# Side-chain variations on a minibinder for an Apiospora DUF7143 protein

The starting design was a helical minibinder of 74 residues, modelled against a DUF7143 domain-containing protein from Apiospora.

Target sequence: MQYSTTFTVAALFASLTVAVPTNRVPFVTDKNIVGPPMVPIEPLEARQNGGACFITGNAQLPAEVATVVKQLAPKVKCNAGVKTLGGVPDVTSGGQTYSQIDFSKSGTSGLEFALNTFVTADCMADSNLQAFEDALDVYTATEAGLRSSGGNFATIKAPKFFLAMQIARIKTAQGNAPTDAANQVDHLAEKVTKNAGRVDASLIAKVNALAKQT

Starting binder: MSEKLKKAVAKIRAKLEEYLAAGGKVDEEYHSELLAAFAEEMAANGVSSQNAISYANVFTDDPDEFDAFLLAPQ

Folding the sequences together gives this model.
């Protein structure tokens, strides 16, 4: 008798019935960036951990996180007048500002927010790759800020890894597929589900369905 | 894998192999420093900052994946 594996396949079929996004607008169009003007803000003083403006606490960062902070510091701008998750100053990279895409203000889980917000174009290769990369920058910067103050960074990981998964999907469609196992779409989908917490199984099924699309 | 990334991997793999051959034990501190060295090497070889950030995010989430990545056959 074949048993439990058929129900796993049935769950995937259920996800196919909802594969059409409820939000029909792909992530970042001319219409979705309307916010207050960004005012350039000086980086925080050297006594701030890592010297980047989004590092507001004194908790010791893992060395690899501190290195990423150094890489982000010249491209990420802060608005000290706006506080986001865990008191981190609002951050901008390129055309993406964290407060405009802040999952914690959505009233939904981080994964549900990401599924509804970080939507690829119908022709996936036509997606605005730079916008997804800028969004990943501000999510990574905000996580580093949370880590620096001993804040809870667990909930930002699922939307962060979903952005990484979408970037990998777009790059694959553009002919630039990641060649290493760590950045493959299916592996990044596992990172999303590992970090999603307790969410409706339909959301996990949607992630897995997207991971199988080319 | 790009040639730029292959150079970074080869250098960090050699660093890890030398450490182990000398009787070194990979603890949390050494592992963190090795990841930082990998990020610096990617930057030095011209790997884009977006790619370097992506690798750091994956390997910070599960450090055992970094060891497997470094030791995988080319």
């Amino acid at each position: 008798m074949q048993y439990s594996t058929t129900f796993t396949v049935a769950a995937l079929f259920a996800s196919l019935t909802v594969a059409v996004p409820t939000n029909r607008v792909p992530f970042v169009t001319d219409k979705n960036i309307v916010g207050p003007p960004m005012v350039p803000i000086e980086p925080l003083e050297a006594r701030q951990n890592g010297g980047a403006c989004f590092i507001t606490g004194n908790a010791q960062l893992p060395a690899e996180v501190a290195t990423v902070v150094k890489q982000l510091a010249p491209k990420v701008k802060c608005n000290a007048g706006v506080k986001t998750l865990g008191g981190v100053p609002d951050v901008t990279s390129g055309g993406q500002t964290y407060s405009q895409i802040d999952f914690s203000k959505s009233g939904t889980s981080g994964l549900e927010f990401a599924l509804n917000t970080f939507v690829t174009a119908d022709c996936m290769a036509d997606s605005n790759l730079q916008a997804f990369e800028d969004a990943l920058d501000v999510y990574t910067a905000t996580e580093a800020g949370l880590r620096s103050s001993g804040g809870n960074f667990a909930t930002i990981k699922a939307p962060k890894f979903f952005l990484a998964m979408q970037i990998a999907r777009i790059k694959t469609a553009q002919g630039n597929a990641p060649t290493d196992a760590a950045n493959q779409v299916d592996h990044l989908a596992e990172k999303v589900t590992k970090n999603a917490g307790r969410v409706d199984a339909s959301l996990i099924a949607k992630v897995n369905a997207l991971a199988k699309q080319t | 894998m790009s040639e730029k990334l292959k150079k970074a991997v080869a250098k960090i793999r050699a660093k890890l192999e030398e450490y182990l051959a000398a009787g070194g034990k990979v603890d949390e501190e050494y592992h963190s420093e090795l990841l930082a060295a990998f990020a610096e090497e990617m930057a030095a070889n011209g790997v884009s900052s977006q790619n370097a950030i992506s690798y750091a995010n994956v390997f910070t989430d599960d450090p055992d994946e970094f060891d497997a990545f470094l030791l995988a056959p080319q």

The binder's second helix lay along target Ala63, Glu64 and Thr67. Its third helix supplied most of the interface, running from target Lys75 and Glu133, past Thr140 and the loop around Asp180, to a basic patch formed by Lys157, Lys191 and Lys194. Binder Glu65, on the fourth helix, reached the same patch. All structures here were computed, and each verdict on binding is a prediction from a modelled interface score, not a measurement.

Each design was compared with the reference, meaning the best design up to that point.

## 1. D61P

Binder Asp61 formed salt bridges with target Lys157, Lys191 and Lys194, lay against Phe161 and hydrogen-bonded to Asn195. With proline there, the design ranked lower than the start and could not be placed reliably. Proline removes both the charge and a backbone amide hydrogen, so it may have disturbed the end of the third helix.

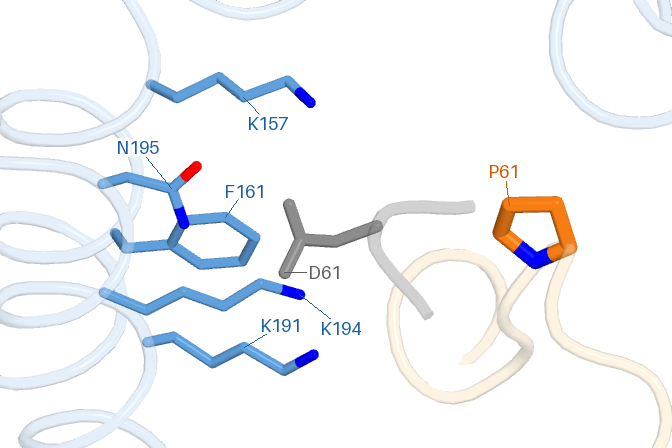
D61P laid onto the earlier pose, with the old side chain gray, the new one orange, and target Lys157, Phe161, Lys191, Lys194 and Asn195 blue. Throughout, dashed lines are the polar contacts of just the one model drawn; the text goes by what most predictions agree on, which may be fewer bonds.

## 2. S32D and Y55M

Binder Ser32 hydrogen-bonded to target Glu64 and the Ala63 backbone, while binder Tyr55 bonded to target Asp180 and rested against it and Asn183. The double mutant ranked far higher and became the reference.

Met55 kept the packing against Asp180, and Asp32 touched Ala63 but brought its charge close to Glu64. A flexible methionine may fit the target loop better than a rigid ring, although neither mutation was tested alone.

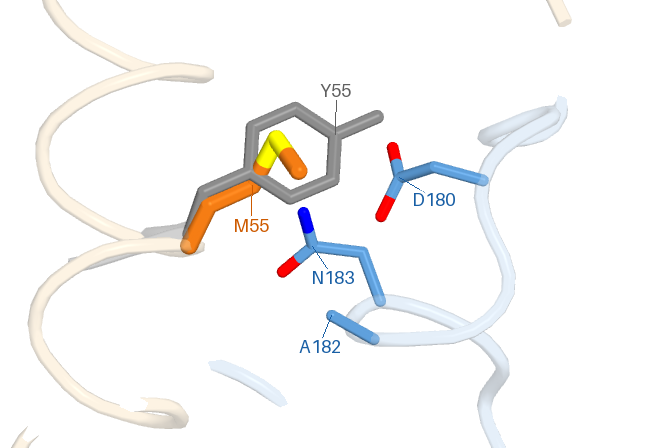
Y55M beside target Asp180, Ala182 and Asn183.

## 3. V58M and T60S

Binder Val58 sat against target Ala182, and binder Thr60 contacted target Glu64 and Val65, with a hydrogen bond to the glutamate. This design was far inferior by the score, and no trustworthy pose emerged. Both mutations removed compact, beta-branched side chains, which perhaps helped seat the helix.

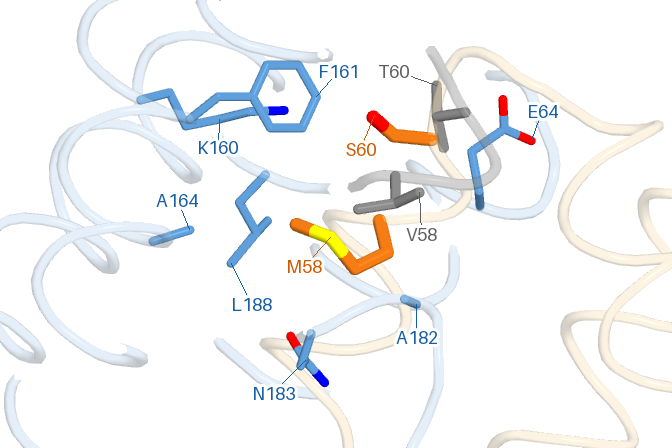
V58M and T60S among target residues including Glu64, Phe161 and Ala182.

## 4. D32S and Q50R

Binder Asp32 lay by target Ala63 and Glu64, and binder Gln50 leaned on target Glu133. Changing both left the ranking about level, so the reference stayed.

Ser32 recovered its hydrogen bond to Glu64. Arg50 formed salt bridges with target Glu133 and Asp137 but also approached Lys75, whose repulsion may have offset the gains.

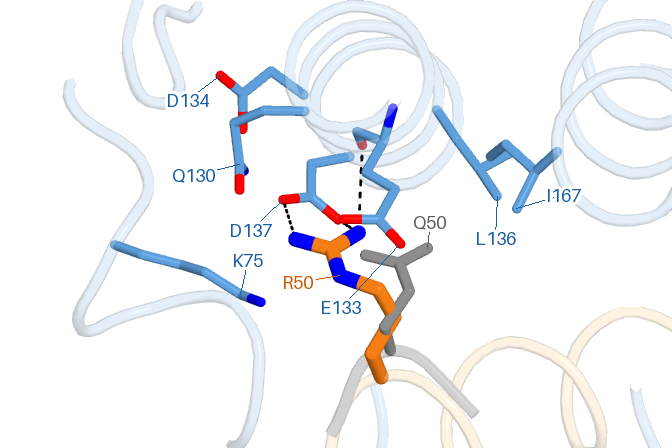
Q50R with nearby target residues, including Lys75, Glu133 and Asp137.

## 5. D32S and A52I

Binder Asp32 still faced the like charge of target Glu64, and binder Ala52 only grazed target Gln71. The pair proved far superior by the score, and both mutations were carried forward.

Ser32 again bonded to Glu64, while Ile52 packed against Gln71. Since D32S had brought no net gain alongside Q50R, better filling of the space at position 52 is the likelier explanation, though that mutation was not isolated.

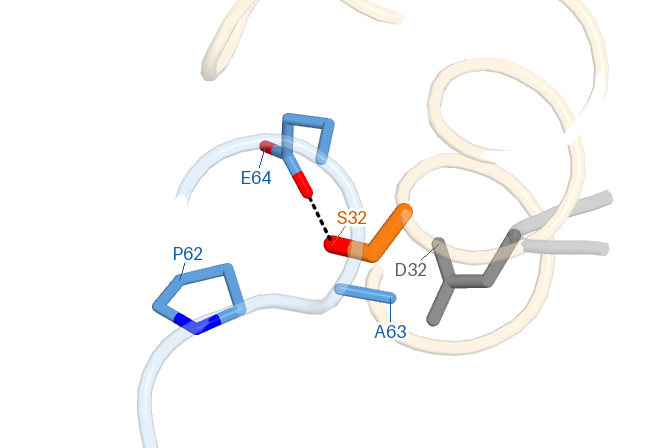
D32S next to target Pro62, Ala63 and Glu64.

## 6. N57W

Binder Asn57 hydrogen-bonded to target Thr140 and lay along Lys160. Tryptophan ranked about the same and was not kept. It preserved both contacts and also reached target Val65, Val68 and Glu143. The site evidently had room for a large ring, but the contacts do not explain why the extra packing earned nothing.

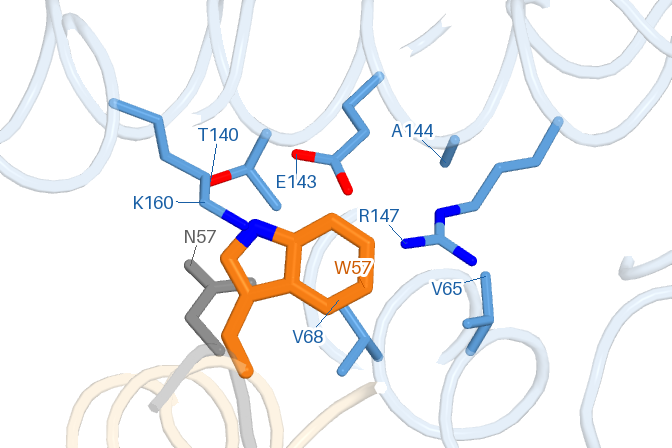
N57W amid target residues including Val65, Val68, Thr140 and Lys160.

## 7. E65W

Binder Glu65 hydrogen-bonded to target His187 and paired with Lys191 and Lys194. The mutant ranked lower. Its indole settled against target Ala181, Ala182 and His187, but that packing probably could not replace a carboxylate beside the lysines.

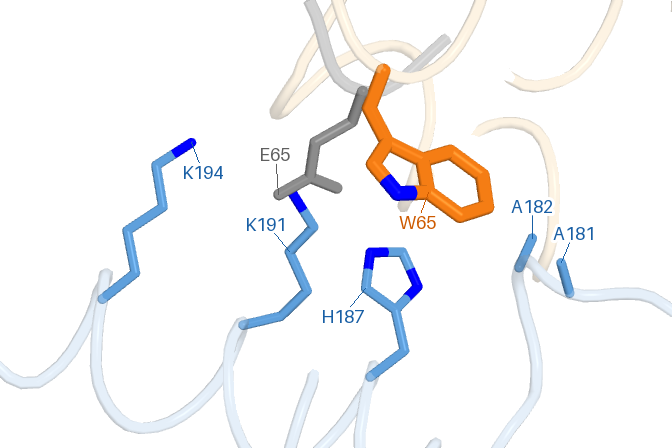
E65W with target Ala181, Ala182, His187, Lys191 and Lys194.

## 8. M55Q and F69T

Binder Met55 rested on target Asp180 and Ala182, a loop that binder Phe69 only brushed. The design ranked far lower, and its placement was too uncertain for contacts to be read. Making both residues polar may have weakened the hydrophobic surface facing the loop, or the binder's own core.

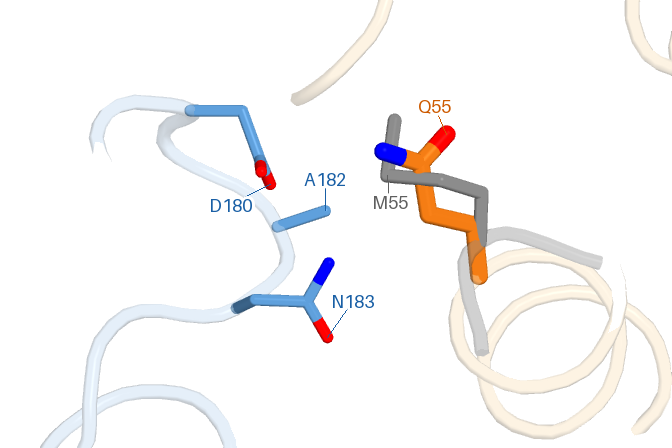
M55Q laid onto the earlier pose, near target Asp180, Ala182 and Asn183.

## 9. M1F and D61L

Binder Met1 touched target Asp180 and made a backbone hydrogen bond to Thr179. In this reference, binder Asp61 paired with target Arg147 and Lys157, while also lying near Glu64 and Glu143. By the score, the result was far inferior.

Phe1 found no lasting contact, and Leu61 scarcely reached the target. A hydrophobic side chain among so many charges is a plausible cost, but its share cannot be separated from that of M1F.

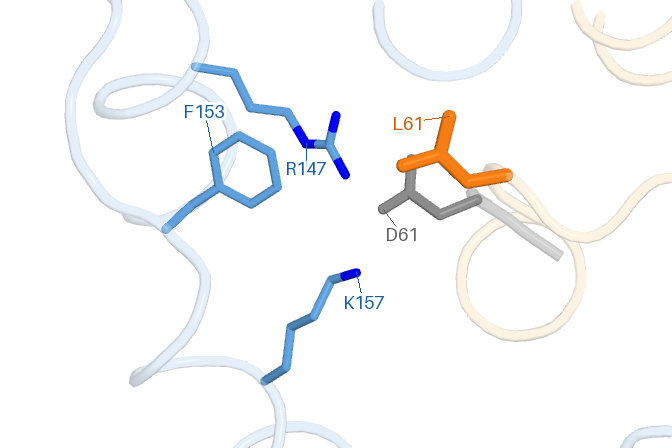
D61L near target Arg147, Phe153 and Lys157.

## 10. D61G

This mutation removed the binder side chain that bridged to target Arg147 and Lys157. The design ranked lower. Gly61 made only glancing contact with target Glu64, and binder Glu65 lost its salt bridge to target Lys194. Lost charge pairing or a looser helix end may have mattered in this background.

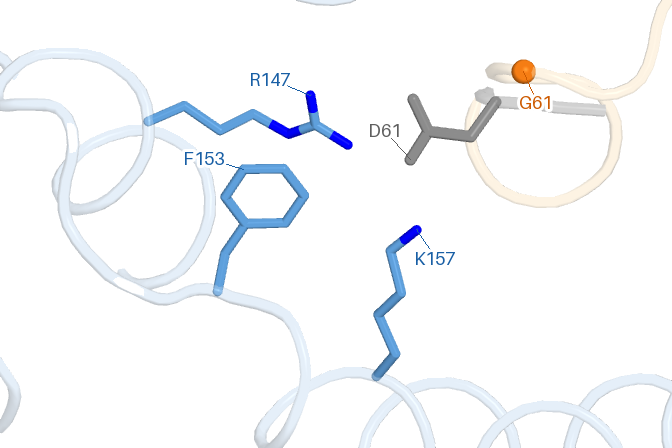
D61G with target Arg147, Phe153 and Lys157.

## 11. F59I and E65D

Binder Phe59 lay against target Ala182, while binder Glu65 engaged target His187, Lys191 and Lys194. Together the mutations ranked far lower.

Ile59 no longer packed against Ala182, and Asp65 held His187 and Lys191 but not Lys194. Each mutation kept the general chemistry while shortening the side chain, which suggests that reach mattered at one or both positions.

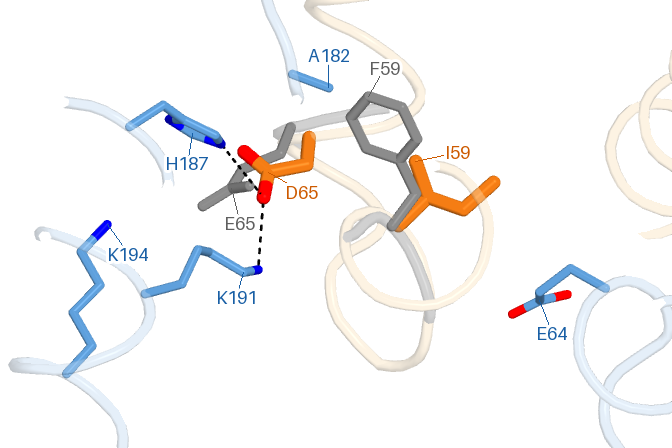
F59I and E65D with target Glu64, Ala182, His187, Lys191 and Lys194.

## 12. T60Y and D62R

Binder Thr60 touched target Glu64, and Asp62, in the binder loop just beyond, formed salt bridges with target Lys191 and Lys194. This combination came out far inferior by the score.

Tyr60 spread across target Glu64, Val65 and Val68, while Arg62 put a positive charge beside the lysines. The charge reversal is the natural suspect, although the bulk of tyrosine could also have contributed.

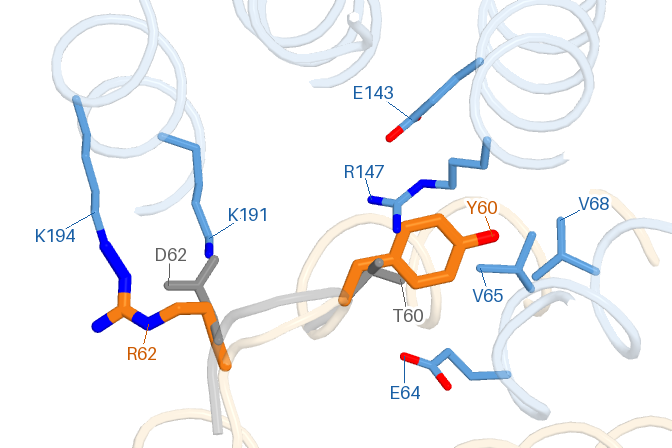
T60Y and D62R with target residues including Glu64, Val68, Lys191 and Lys194.

## 13. A39L

Ala39, on the binder's second helix, contacted only target Thr67. Leucine ranked higher, and this design became the reference.

Leu39 spanned target Glu64 and Thr67, probably covering nonpolar parts of those side chains that a methyl group left exposed. Elsewhere, binder Ile53 gained packing against target Thr140 and binder Asn57 a hydrogen bond to target Lys160, so the whole interface may have settled a little differently.

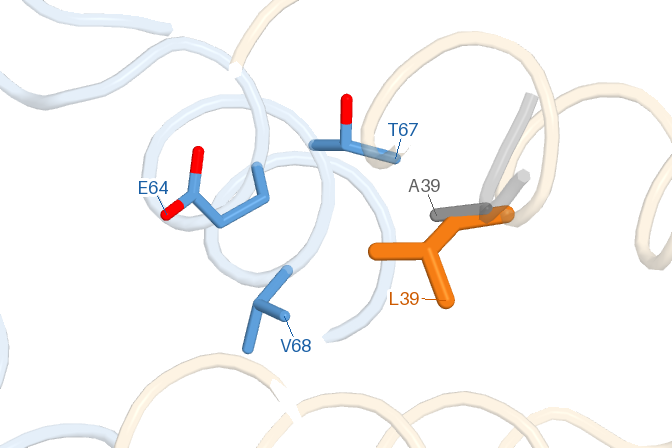
A39L beside target Glu64, Thr67 and Val68.

## 14. D61K

In the new reference, binder Asp61 again met target Lys157, Lys191 and Lys194, along with Phe161 and Asn195. Reversing its charge gave a design that ranked lower. Lys61 lost those contacts and merely skimmed target Glu64 and Arg147, as might be expected if the basic patch repelled it.

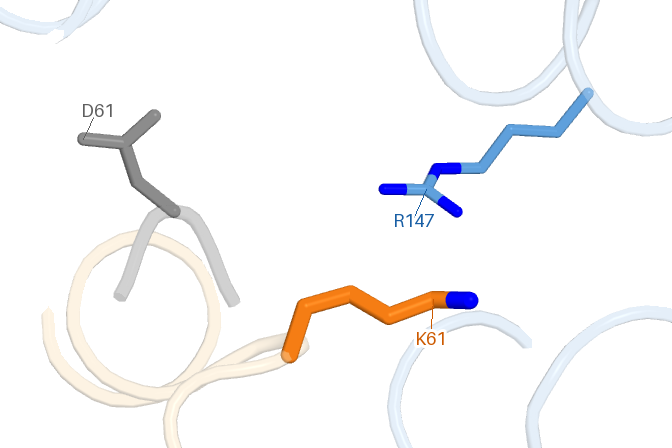
D61K near target Arg147, with the old binder laid onto the new pose.

## 15. D61A

Here binder Asp61, with the same bridges to the target lysines, was trimmed to a methyl group. The ranking was essentially unchanged, and the reference was retained.

Ala61 hardly touched the target, so the aspartate's salt bridges appear to have been dispensable here. Alanine's preference for helices may have compensated, as may new packing of binder Met1 and Leu5 against target Asp180.

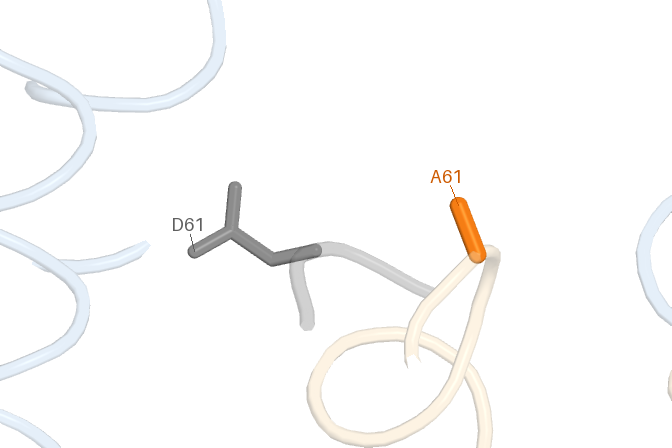
D61A with the old binder laid onto the new pose and no target residue close enough to draw.

## 16. N51D and D61G

Binder Asn51 made only slight contact with target Asp180 and Asn183, while binder Asp61 faced the basic patch. This design ranked about level with the reference and was not adopted.

Gly61 gave up the lysine contacts, but Asp51 gained a salt bridge to target Lys171. One may have balanced the other, though glycine alone had been tested only on an earlier reference.

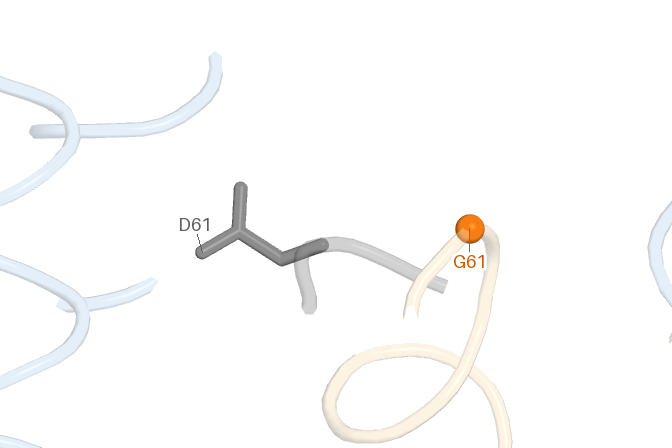
D61G with the old binder laid onto the new pose, where no target residue is near enough to show.

## 17. E40L and Q50Y

Binder Glu40 lay just within reach of target Thr67 and Lys70, and binder Gln50 touched target Glu133 and hydrogen-bonded to Lys171. By the score the design was comparable to the reference, which stayed in place.

Leu40 packed against Thr67, and Tyr50 against target Glu133, Leu136 and Ile167. The added packing may simply have been traded for the lost Lys171 bond and other contacts.

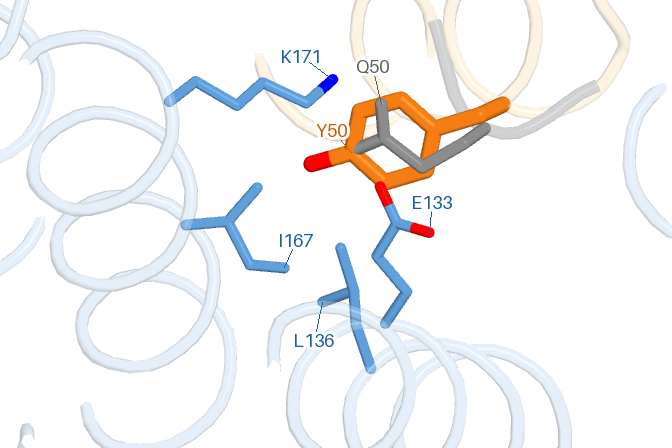
Q50Y with target Glu133, Leu136, Ile167 and Lys171.

## The best design and what the target favors

Design 13 was the best overall. It differed from the start by A39L, A52I and Y55M, ranked far higher, and had a confidently predicted interface.

Final binder: MSEKLKKAVAKIRAKLEEYLAAGGKVDEEYHSELLAAFLEEMAANGVSSQNIISMANVFTDDPDEFDAFLLAPQ

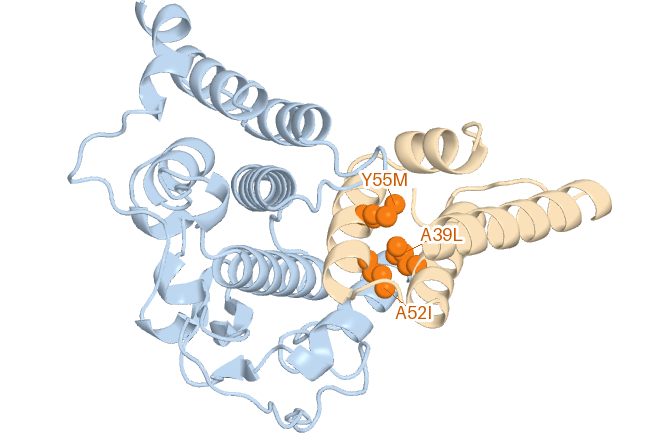
The final complex, with the target pale blue, the binder pale orange and side chains that differ from the start as orange spheres.

The predictions favored medium-sized hydrophobic side chains laid against the target's polar surface: binder Leu39 on target Glu64 and Thr67, Ile52 on target Gln71, and Met55 on target Asp180. Only the leucine was tested alone. Around these, the best design kept hydrogen bonds from binder Ser32, Gln50, Ser54 and Asn57, and packing from Ile53, Val58, Phe59 and Thr60. Every paired change involving positions 58 to 60 ranked far lower, as did making 55 and 69 polar together. Larger residues at 50 and 57 brought no evident gain.

Facing the target's basic patch, the predictions favored keeping binder Glu65 and Asp62, with aspartate or alanine at 61. They argued against positive charge near those lysines, tryptophan at 65 and proline at 61, and less clearly against leucine or glycine at 61.